# Fitting a minibinder to the SseB C-terminal domain

The surface this binder covers is a set of strands, flanked by helices and loops, on the C-terminal domain of a bacterial enhanced serine sensitivity (SseB) protein. The binder has 68 residues, arranged as two helices and a long C-terminal loop.

Target sequence: MHVGLCPPSVPTDALVPALQALFTREPAVRAAYLVEMHRGAERSDVSLMLTLAVTKGSEERLVQLTSLELNSLSPPPAMAVSMTCVSPDAPPPEYCHHGIQFYGT

Starting binder: SRRAELFRLAREALREFRAGKITEEEYQRRMKIIQEEFNEYMIEAFSEVDPDEVEGLKFYLVPQLNAQ

The predicted pose of the binder on its target:
Amino acid sequence: MHVGLCPPSVPTDALVPALQALFTREPAVRAAYLVEMHRGAERSDVSLMLTLAVTKGSEERLVQLTSLELNSLSPPPAMAVSMTCVSPDAPPPEYCHHGIQFYGT
Amino acid sequence: SRRAELFRLAREALREFRAGKITEEEYQRRMKIIQEEFNEYMIEAFSEVDPDEVEGLKFYLVPQLNAQ
Repeated sequence: MHVGLCPPSVPTDALVPALQALFTREPAVRAAYLVEMHRGAERSDVSLMLTLAVTKGSEERLVQLTSLELNSLSPPPAMAVSMTCVSPDAPPPEYCHHGIQFYGT
Repeated sequence: SRRAELFRLAREALREFRAGKITEEEYQRRMKIIQEEFNEYMIEAFSEVDPDEVEGLKFYLVPQLNAQ
């Protein structure tokens, strides 16, 4: 079983600005990262992993808001999207280094 | 694949909810089960990459009507 991580291989020109605008309105979000995950020998099981550095207690609310925003995109995301939340007070997980940071510092 | 099946189930639930065929309560009930299974799948997948970093993380699937 192969698991690989890389920067997004699909266009993000609708996704990134929409989420940046949302997160500007959401003080709980400190930072956001995007990485592409491949699983399987043929790299056929692909998804984007969206990692949010969010204030503790806001995780599920921000997951819900972000999911609604992603479903409102035209065109829709070109790839399946998954999410996780991490503490804004710790360094980002190592896997984030294989992708991009598109919000925050 | 297990990932693709979970996204399909989530897409079906979202489609039914937006069409008014199920209530928000029933939609959330279905999504809770799907998200629990998705989280288990993702923990296994990420443990192959970075086992120490996945401890304590919770993963969520984003329901998508027209993805891929």

Every structure and binding outcome here is computed, and none is measured. Each round mutates the binder and compares the variant with the reference, the best design up to that point.

## Round 1: Q64I

If Q64I is tested, it is expected to come out level with the reference. In the binder's loop, glutamine hydrogen-bonds to the backbone of target M79 and V81. Isoleucine cannot, but it keeps contact with target V81 and reaches N71 and P77, which may compensate. The starting design remains the reference.

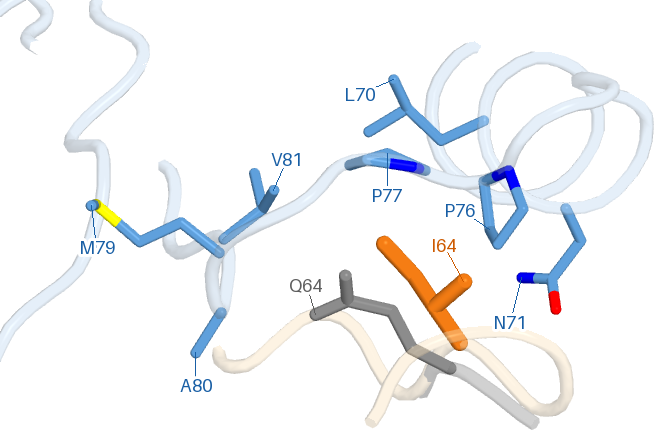
Q64I near target N71, P77, M79 and V81, with the old side chain gray, the new one orange and target residues blue. Here and below, any dashes link polar atoms that lie close in one sampled model; the text goes by what most predictions agree on, which may be fewer bonds.

## Round 2: F46L

F46L is evaluated for its effect on binding, and the prediction is favorable. From the second helix, phenylalanine touches target M37, M49 and Y95. Leucine keeps both methionines and gives up the tyrosine, while binder M42 also reaches target M49. The smaller hydrophobic side chain may let the helix settle more comfortably. F46L joins the reference.

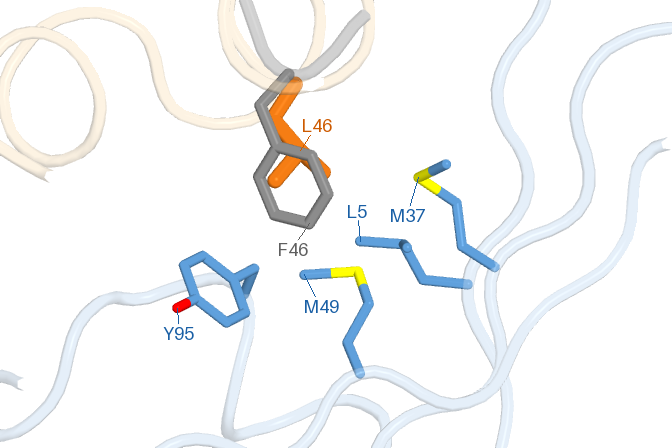
F46L with target L5, M37, M49 and Y95.

## Round 3: V49T, E53H, K58F and F59V

Together, V49T, E53H, K58F and F59V probably leave the binder holding the target less tightly in the model. T49, on the second helix, loses target L5. In the loop, H53 loses target P93 and a hydrogen bond to the E94 backbone, F58 forfeits the salt bridge to target E60, and V59 trades target T84 for M49. No single loss can be blamed, and the set is dropped.

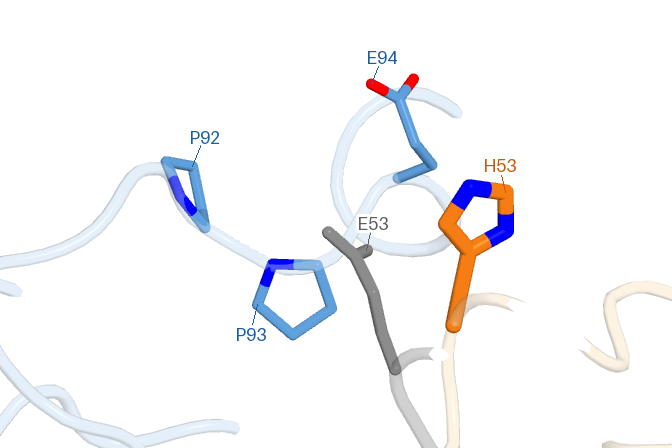
E53H beside target P92, P93 and E94.

## Round 4: S1D

For the S1D variant, the predicted result is a loss in binding relative to the reference. The binder's N-terminal serine lies against target D45. Aspartate brings a second negative charge to that spot, so repulsion is the likely cause. Serine stays.

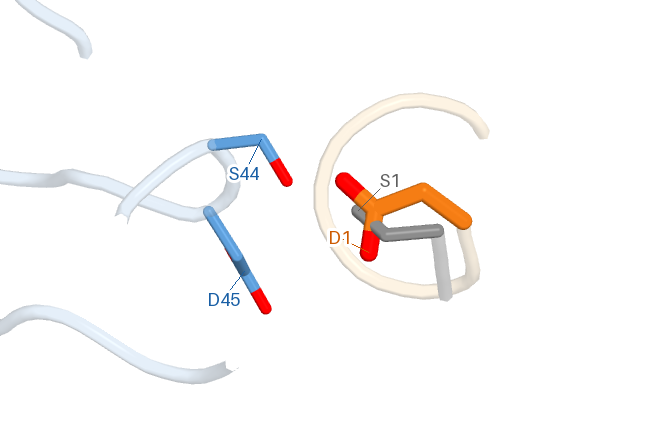
S1D beside target S44 and D45.

## Round 5: V62F

If V62F is tested, it is predicted to fall behind the reference. This loop valine nestles among target S67, L70, V81 and M83, and its backbone pairs with that of V81. Phenylalanine keeps all this and adds target V63, T66 and S82. More contact need not mean a better fit, and the ring may be too bulky here. Valine is retained.

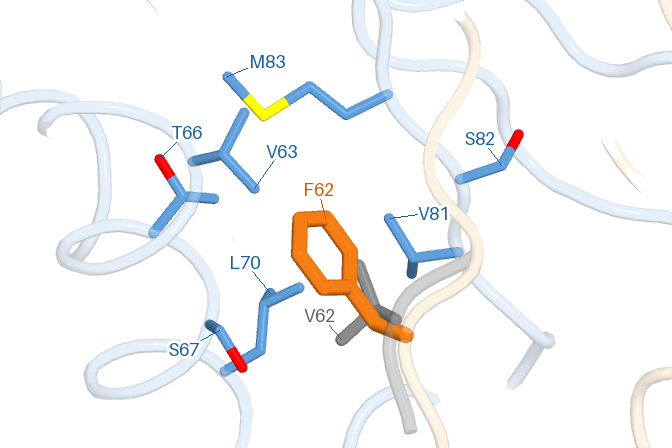
V62F among target V63, T66, S67, L70, V81 and M83.

## Round 6: F7Q

When F7Q is evaluated for binding, the computed call is neutral. The ring on the first helix rests against target A80 and V81, whereas glutamine only grazes A80. Binder A67 now touches target A80, perhaps making up the difference. The reference is unchanged.

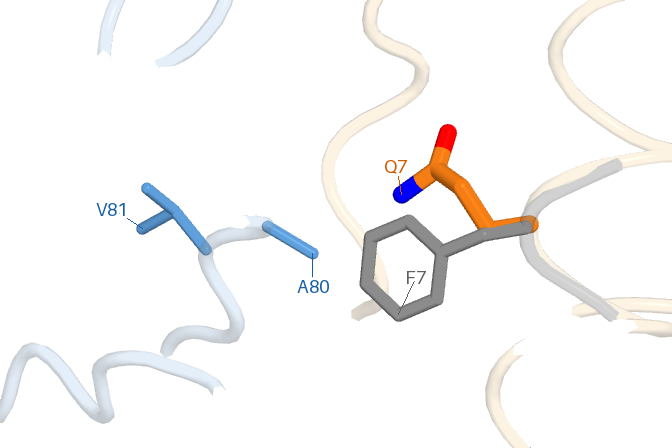
F7Q next to target A80 and V81.

## Round 7: L61M

L61M is expected to leave the binder holding the target about as tightly. Both hydrophobic side chains merely brush target V81 and S82 from the loop, so the swap alters little. Leucine stays.

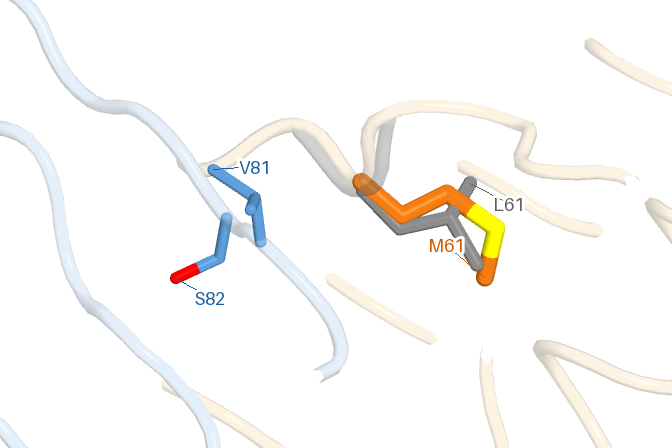
L61M near target V81 and S82.

## Round 8: R3I, R18L, Y41Q and E48Q

Binding is examined with R3I, R18L, Y41Q and E48Q combined, and the prediction is parity with the reference. On the first helix, I3 loses the salt bridge to target D45 and touches R39 instead, while position 18 stays off the interface. On the second, Q41 loses contact with target R39 and a hydrogen bond to D45, and Q48 draws back from target M1.

These contacts appear dispensable, although a new hydrogen bond from binder S1 to target D45 may offset their loss. None of the mutations is kept.

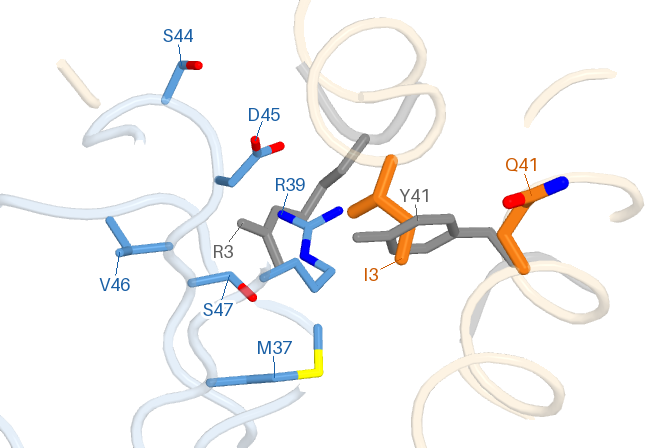
R3I and Y41Q near target R39, D45 and V46.

## Round 9: L46K

If L46K is tested, it should trail the reference, according to the prediction. Leucine lies against target M37 and M49, but lysine finds no lasting contact. Its charge is probably a poor match for this nonpolar patch, so leucine remains.

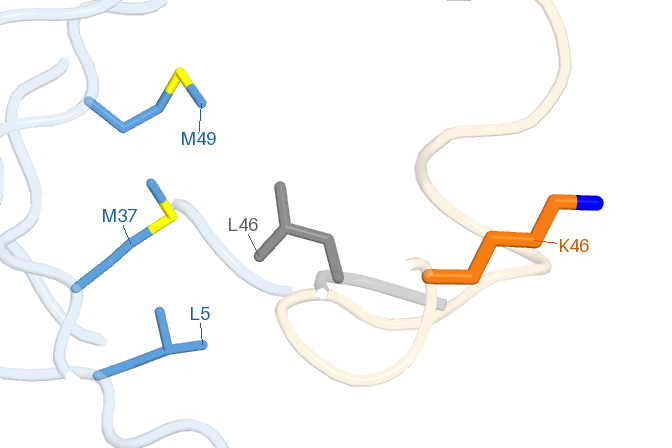
L46K with target L5, M37 and M49.

## Round 10: V62H

V62H is evaluated for binding, and the modelled effect is unfavorable. Histidine gains hydrogen bonds to target S67 and N71 but loses valine's contact with M83. Nearby, binder P63 and Q64 lose their hydrogen bonds to target N71 and M79, respectively. As with phenylalanine, a ring seems to fit less well than compact valine, which is kept.

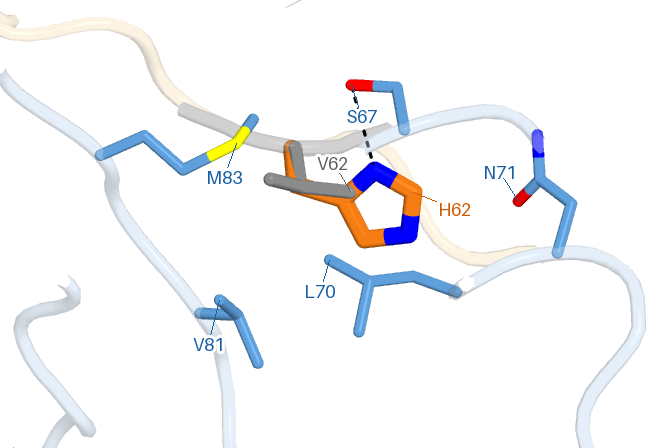
V62H among target S67, L70, N71, V81 and M83.

## Round 11: D50F, L57E, F59W and A67L

In combination, D50F, L57E, F59W and A67L probably make the binder hold the target more tightly, as modelled. All lie in the loop. F50 exchanges aspartate's hydrogen bonds to the backbone of target E94 and Y95 for packing against L5, E94 and Y95. E57 hydrogen-bonds to target Y95, which leucine only skimmed.

W59 extends from target T84 across M49, S82, M83 and Y95, and L67 reaches target M79 and A80, where alanine had no stable contact. Broader coverage of nonpolar surface is a plausible explanation, though the credit belongs to the group. All four enter the reference.

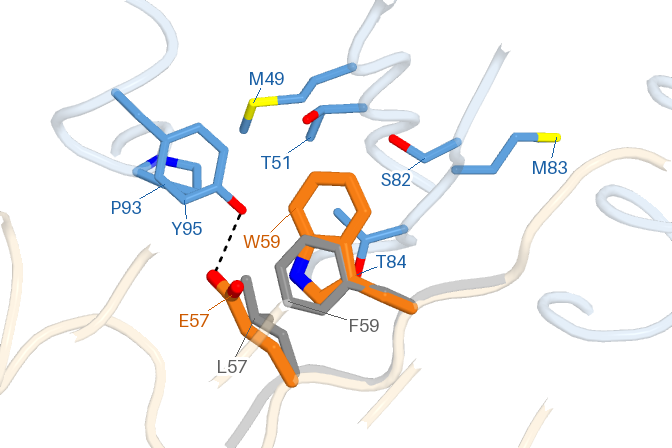
F59W and L57E with target M49, S82, M83, T84 and Y95.

## Round 12: V49M

For the V49M variant, predicted binding is on a par with the reference. Methionine reaches from the second helix to target V3, which valine now scarcely meets, while binder E48 loses its salt bridge to target R39. The longer side chain brings no net benefit and is not adopted.

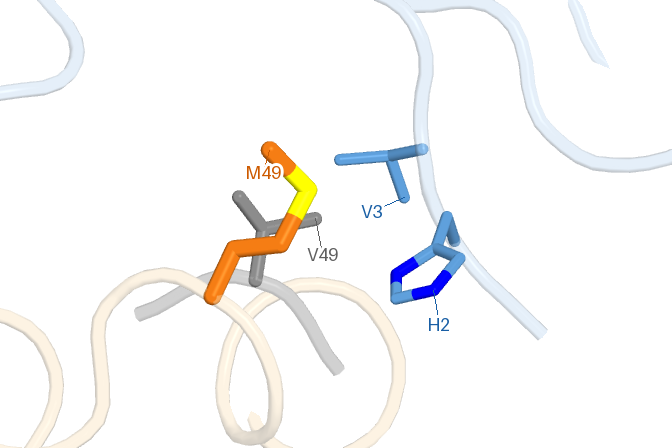
V49M beside target H2 and V3.

## Round 13: L65A

If L65A is tested, it is expected to match the reference. This loop leucine makes only glancing contact with target N71. With alanine, the backbone hydrogen-bonds to that residue, and the larger side chain seems not to be missed. The reference stands.

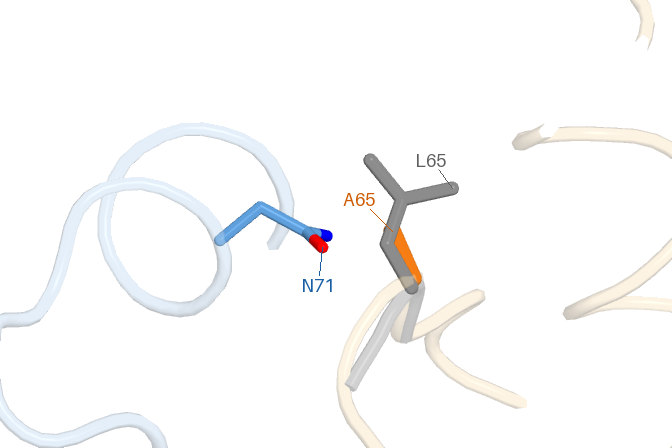
L65A beside target N71.

## Round 14: E53F

Evaluated for binding, E53F receives a neutral prediction. The loop glutamate lies against target P93 and E94 and hydrogen-bonds to the E94 backbone, whereas phenylalanine just brushes Y95. New contacts on the second helix, from binder Y41 to target M37 and binder L46 to target Y95, may balance the loss. Glutamate stays.

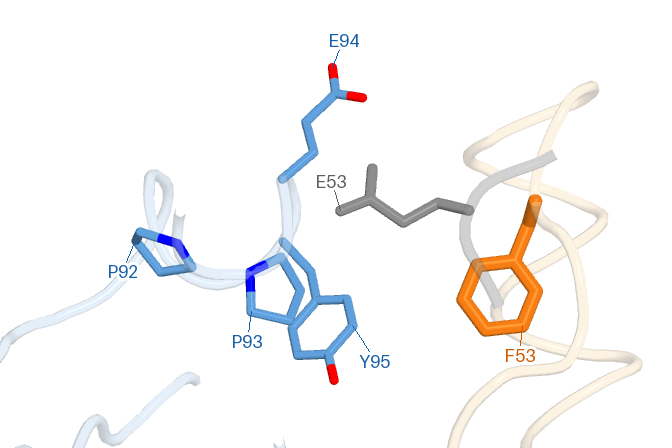
E53F near target P93, E94 and Y95.

## Round 15: W59F

W59F probably leaves predicted binding just as tight. Phenylalanine keeps target M49 and T84 but relinquishes S82, M83 and Y95. Because this reverses one mutation from round 11, it suggests that the gain there does not depend on tryptophan. With no advantage to reverting, W59 remains.

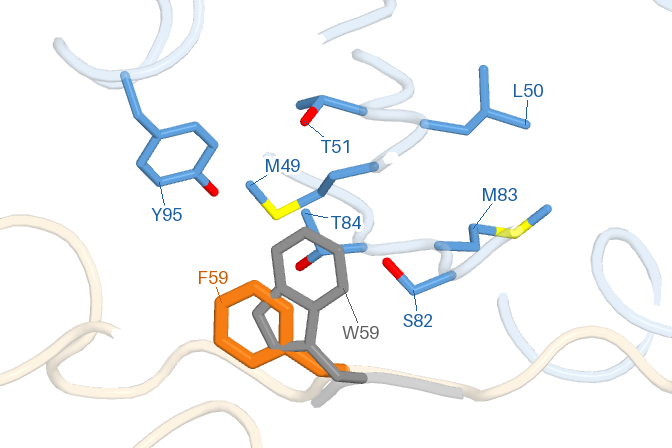
W59F with target M49, S82, M83, T84 and Y95.

## Round 16: E44A

Binding is examined for E44A, and the computed result is parity with the reference. This glutamate on the second helix hardly reaches target R39, so removing its charge presumably costs little, even though alanine makes no contact. The mutation is set aside.

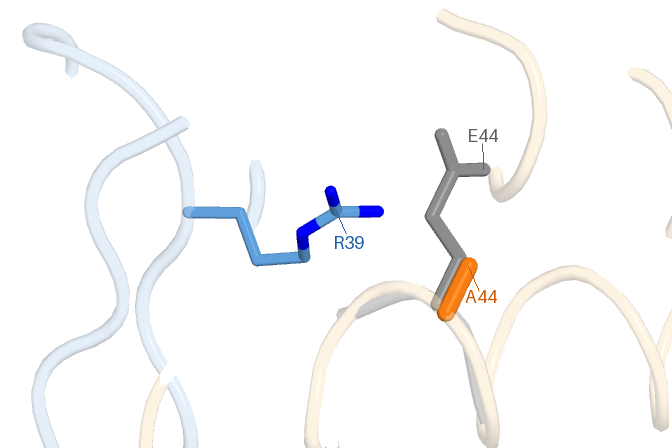
E44A near target R39.

## Round 17: A45Q, W59I, P63L and N66W

If A45Q, W59I, P63L and N66W are tested together, they are predicted to fall far behind the reference. On the second helix, Q45 adds a hydrogen bond to target R39 and contacts with V3 and M37. In the loop, I59 retains only target M49, L63 keeps the backbone hydrogen bond to target N71, and W66 spreads from target P76 onto L70, N71 and P77.

Losing the aromatic ring at 59, or the proline that stiffens the loop at 63, could outweigh these additions, but neither change is tested alone. The set is discarded.

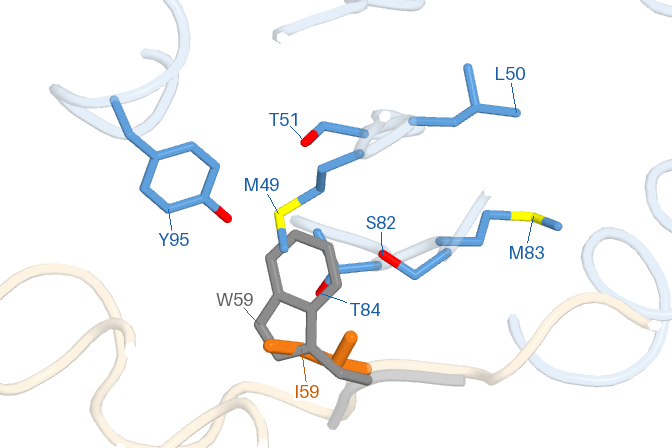
W59I with target M49, S82, M83, T84 and Y95.

## Round 18: A4G

A4G is evaluated for binding, and the predicted effect is neutral. Neither residue holds a contact with the target from this position. Glycine generally destabilizes helices, but no penalty is apparent this near the start of the first helix. Alanine stays.

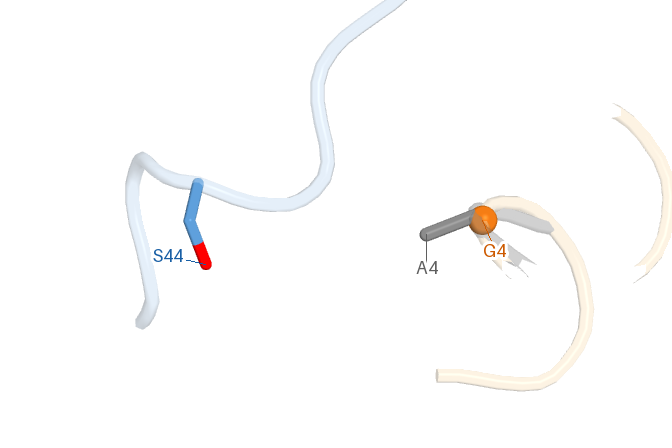
A4G near target S44.

## Round 19: A45K, L46M, F50Y and L67A

Together, A45K, L46M, F50Y and L67A are expected to leave the binder holding the target less tightly. K45 places a positive charge near target R39, where alanine fitted, and A67 largely withdraws from target M79 and A80. M46 keeps target M49 and adds Y95, while Y50 keeps the ring's contacts and hydrogen-bonds to target H98. Repulsion and lost packing are plausible causes, but they cannot be separated. The reference is retained.

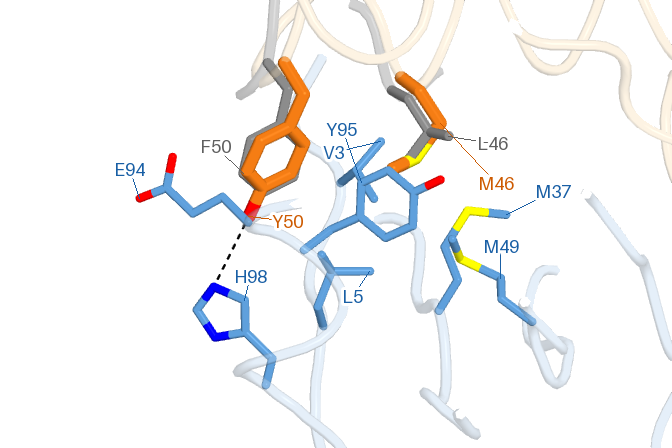
F50Y and L46M with target L5, M49, E94, Y95 and H98.

## What this target asks of a binder

The best design is the round 11 variant, which carries F46L, D50F, L57E, F59W and A67L and is predicted to bind better than the starting design.

Final binder: SRRAELFRLAREALREFRAGKITEEEYQRRMKIIQEEFNEYMIEALSEVFPDEVEGEKWYLVPQLNLQ

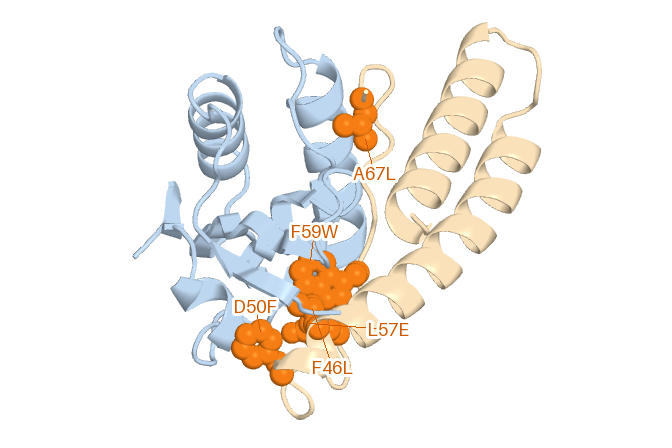
The final complex, with the target pale blue, the binder pale orange and side chains that differ from the start as orange spheres.

The predictions favor a binder whose loop pairs, backbone to backbone, with the target strand, through binder Y60 and V62 to target M83 and V81. Position 62 prefers compact valine to a ring. Against target M49, position 46 prefers leucine to either bulky phenylalanine or charged lysine.

At binder position 59, tryptophan and phenylalanine both serve, while smaller aliphatic residues appear only in losing combinations. F50 over target L5 and Y95, E57 bonded to target Y95, and L67 on target M79 and A80 are favored as a group.

Binder positions 4, 7, 44, 49, 53, 61, 64 and 65 each tolerate the single substitution tried. The predictions argue against an acidic residue beside target D45 and, less certainly, a basic one beside target R39. Extra contacts alone are a poor guide, since several variants gain them and are still predicted to bind less well.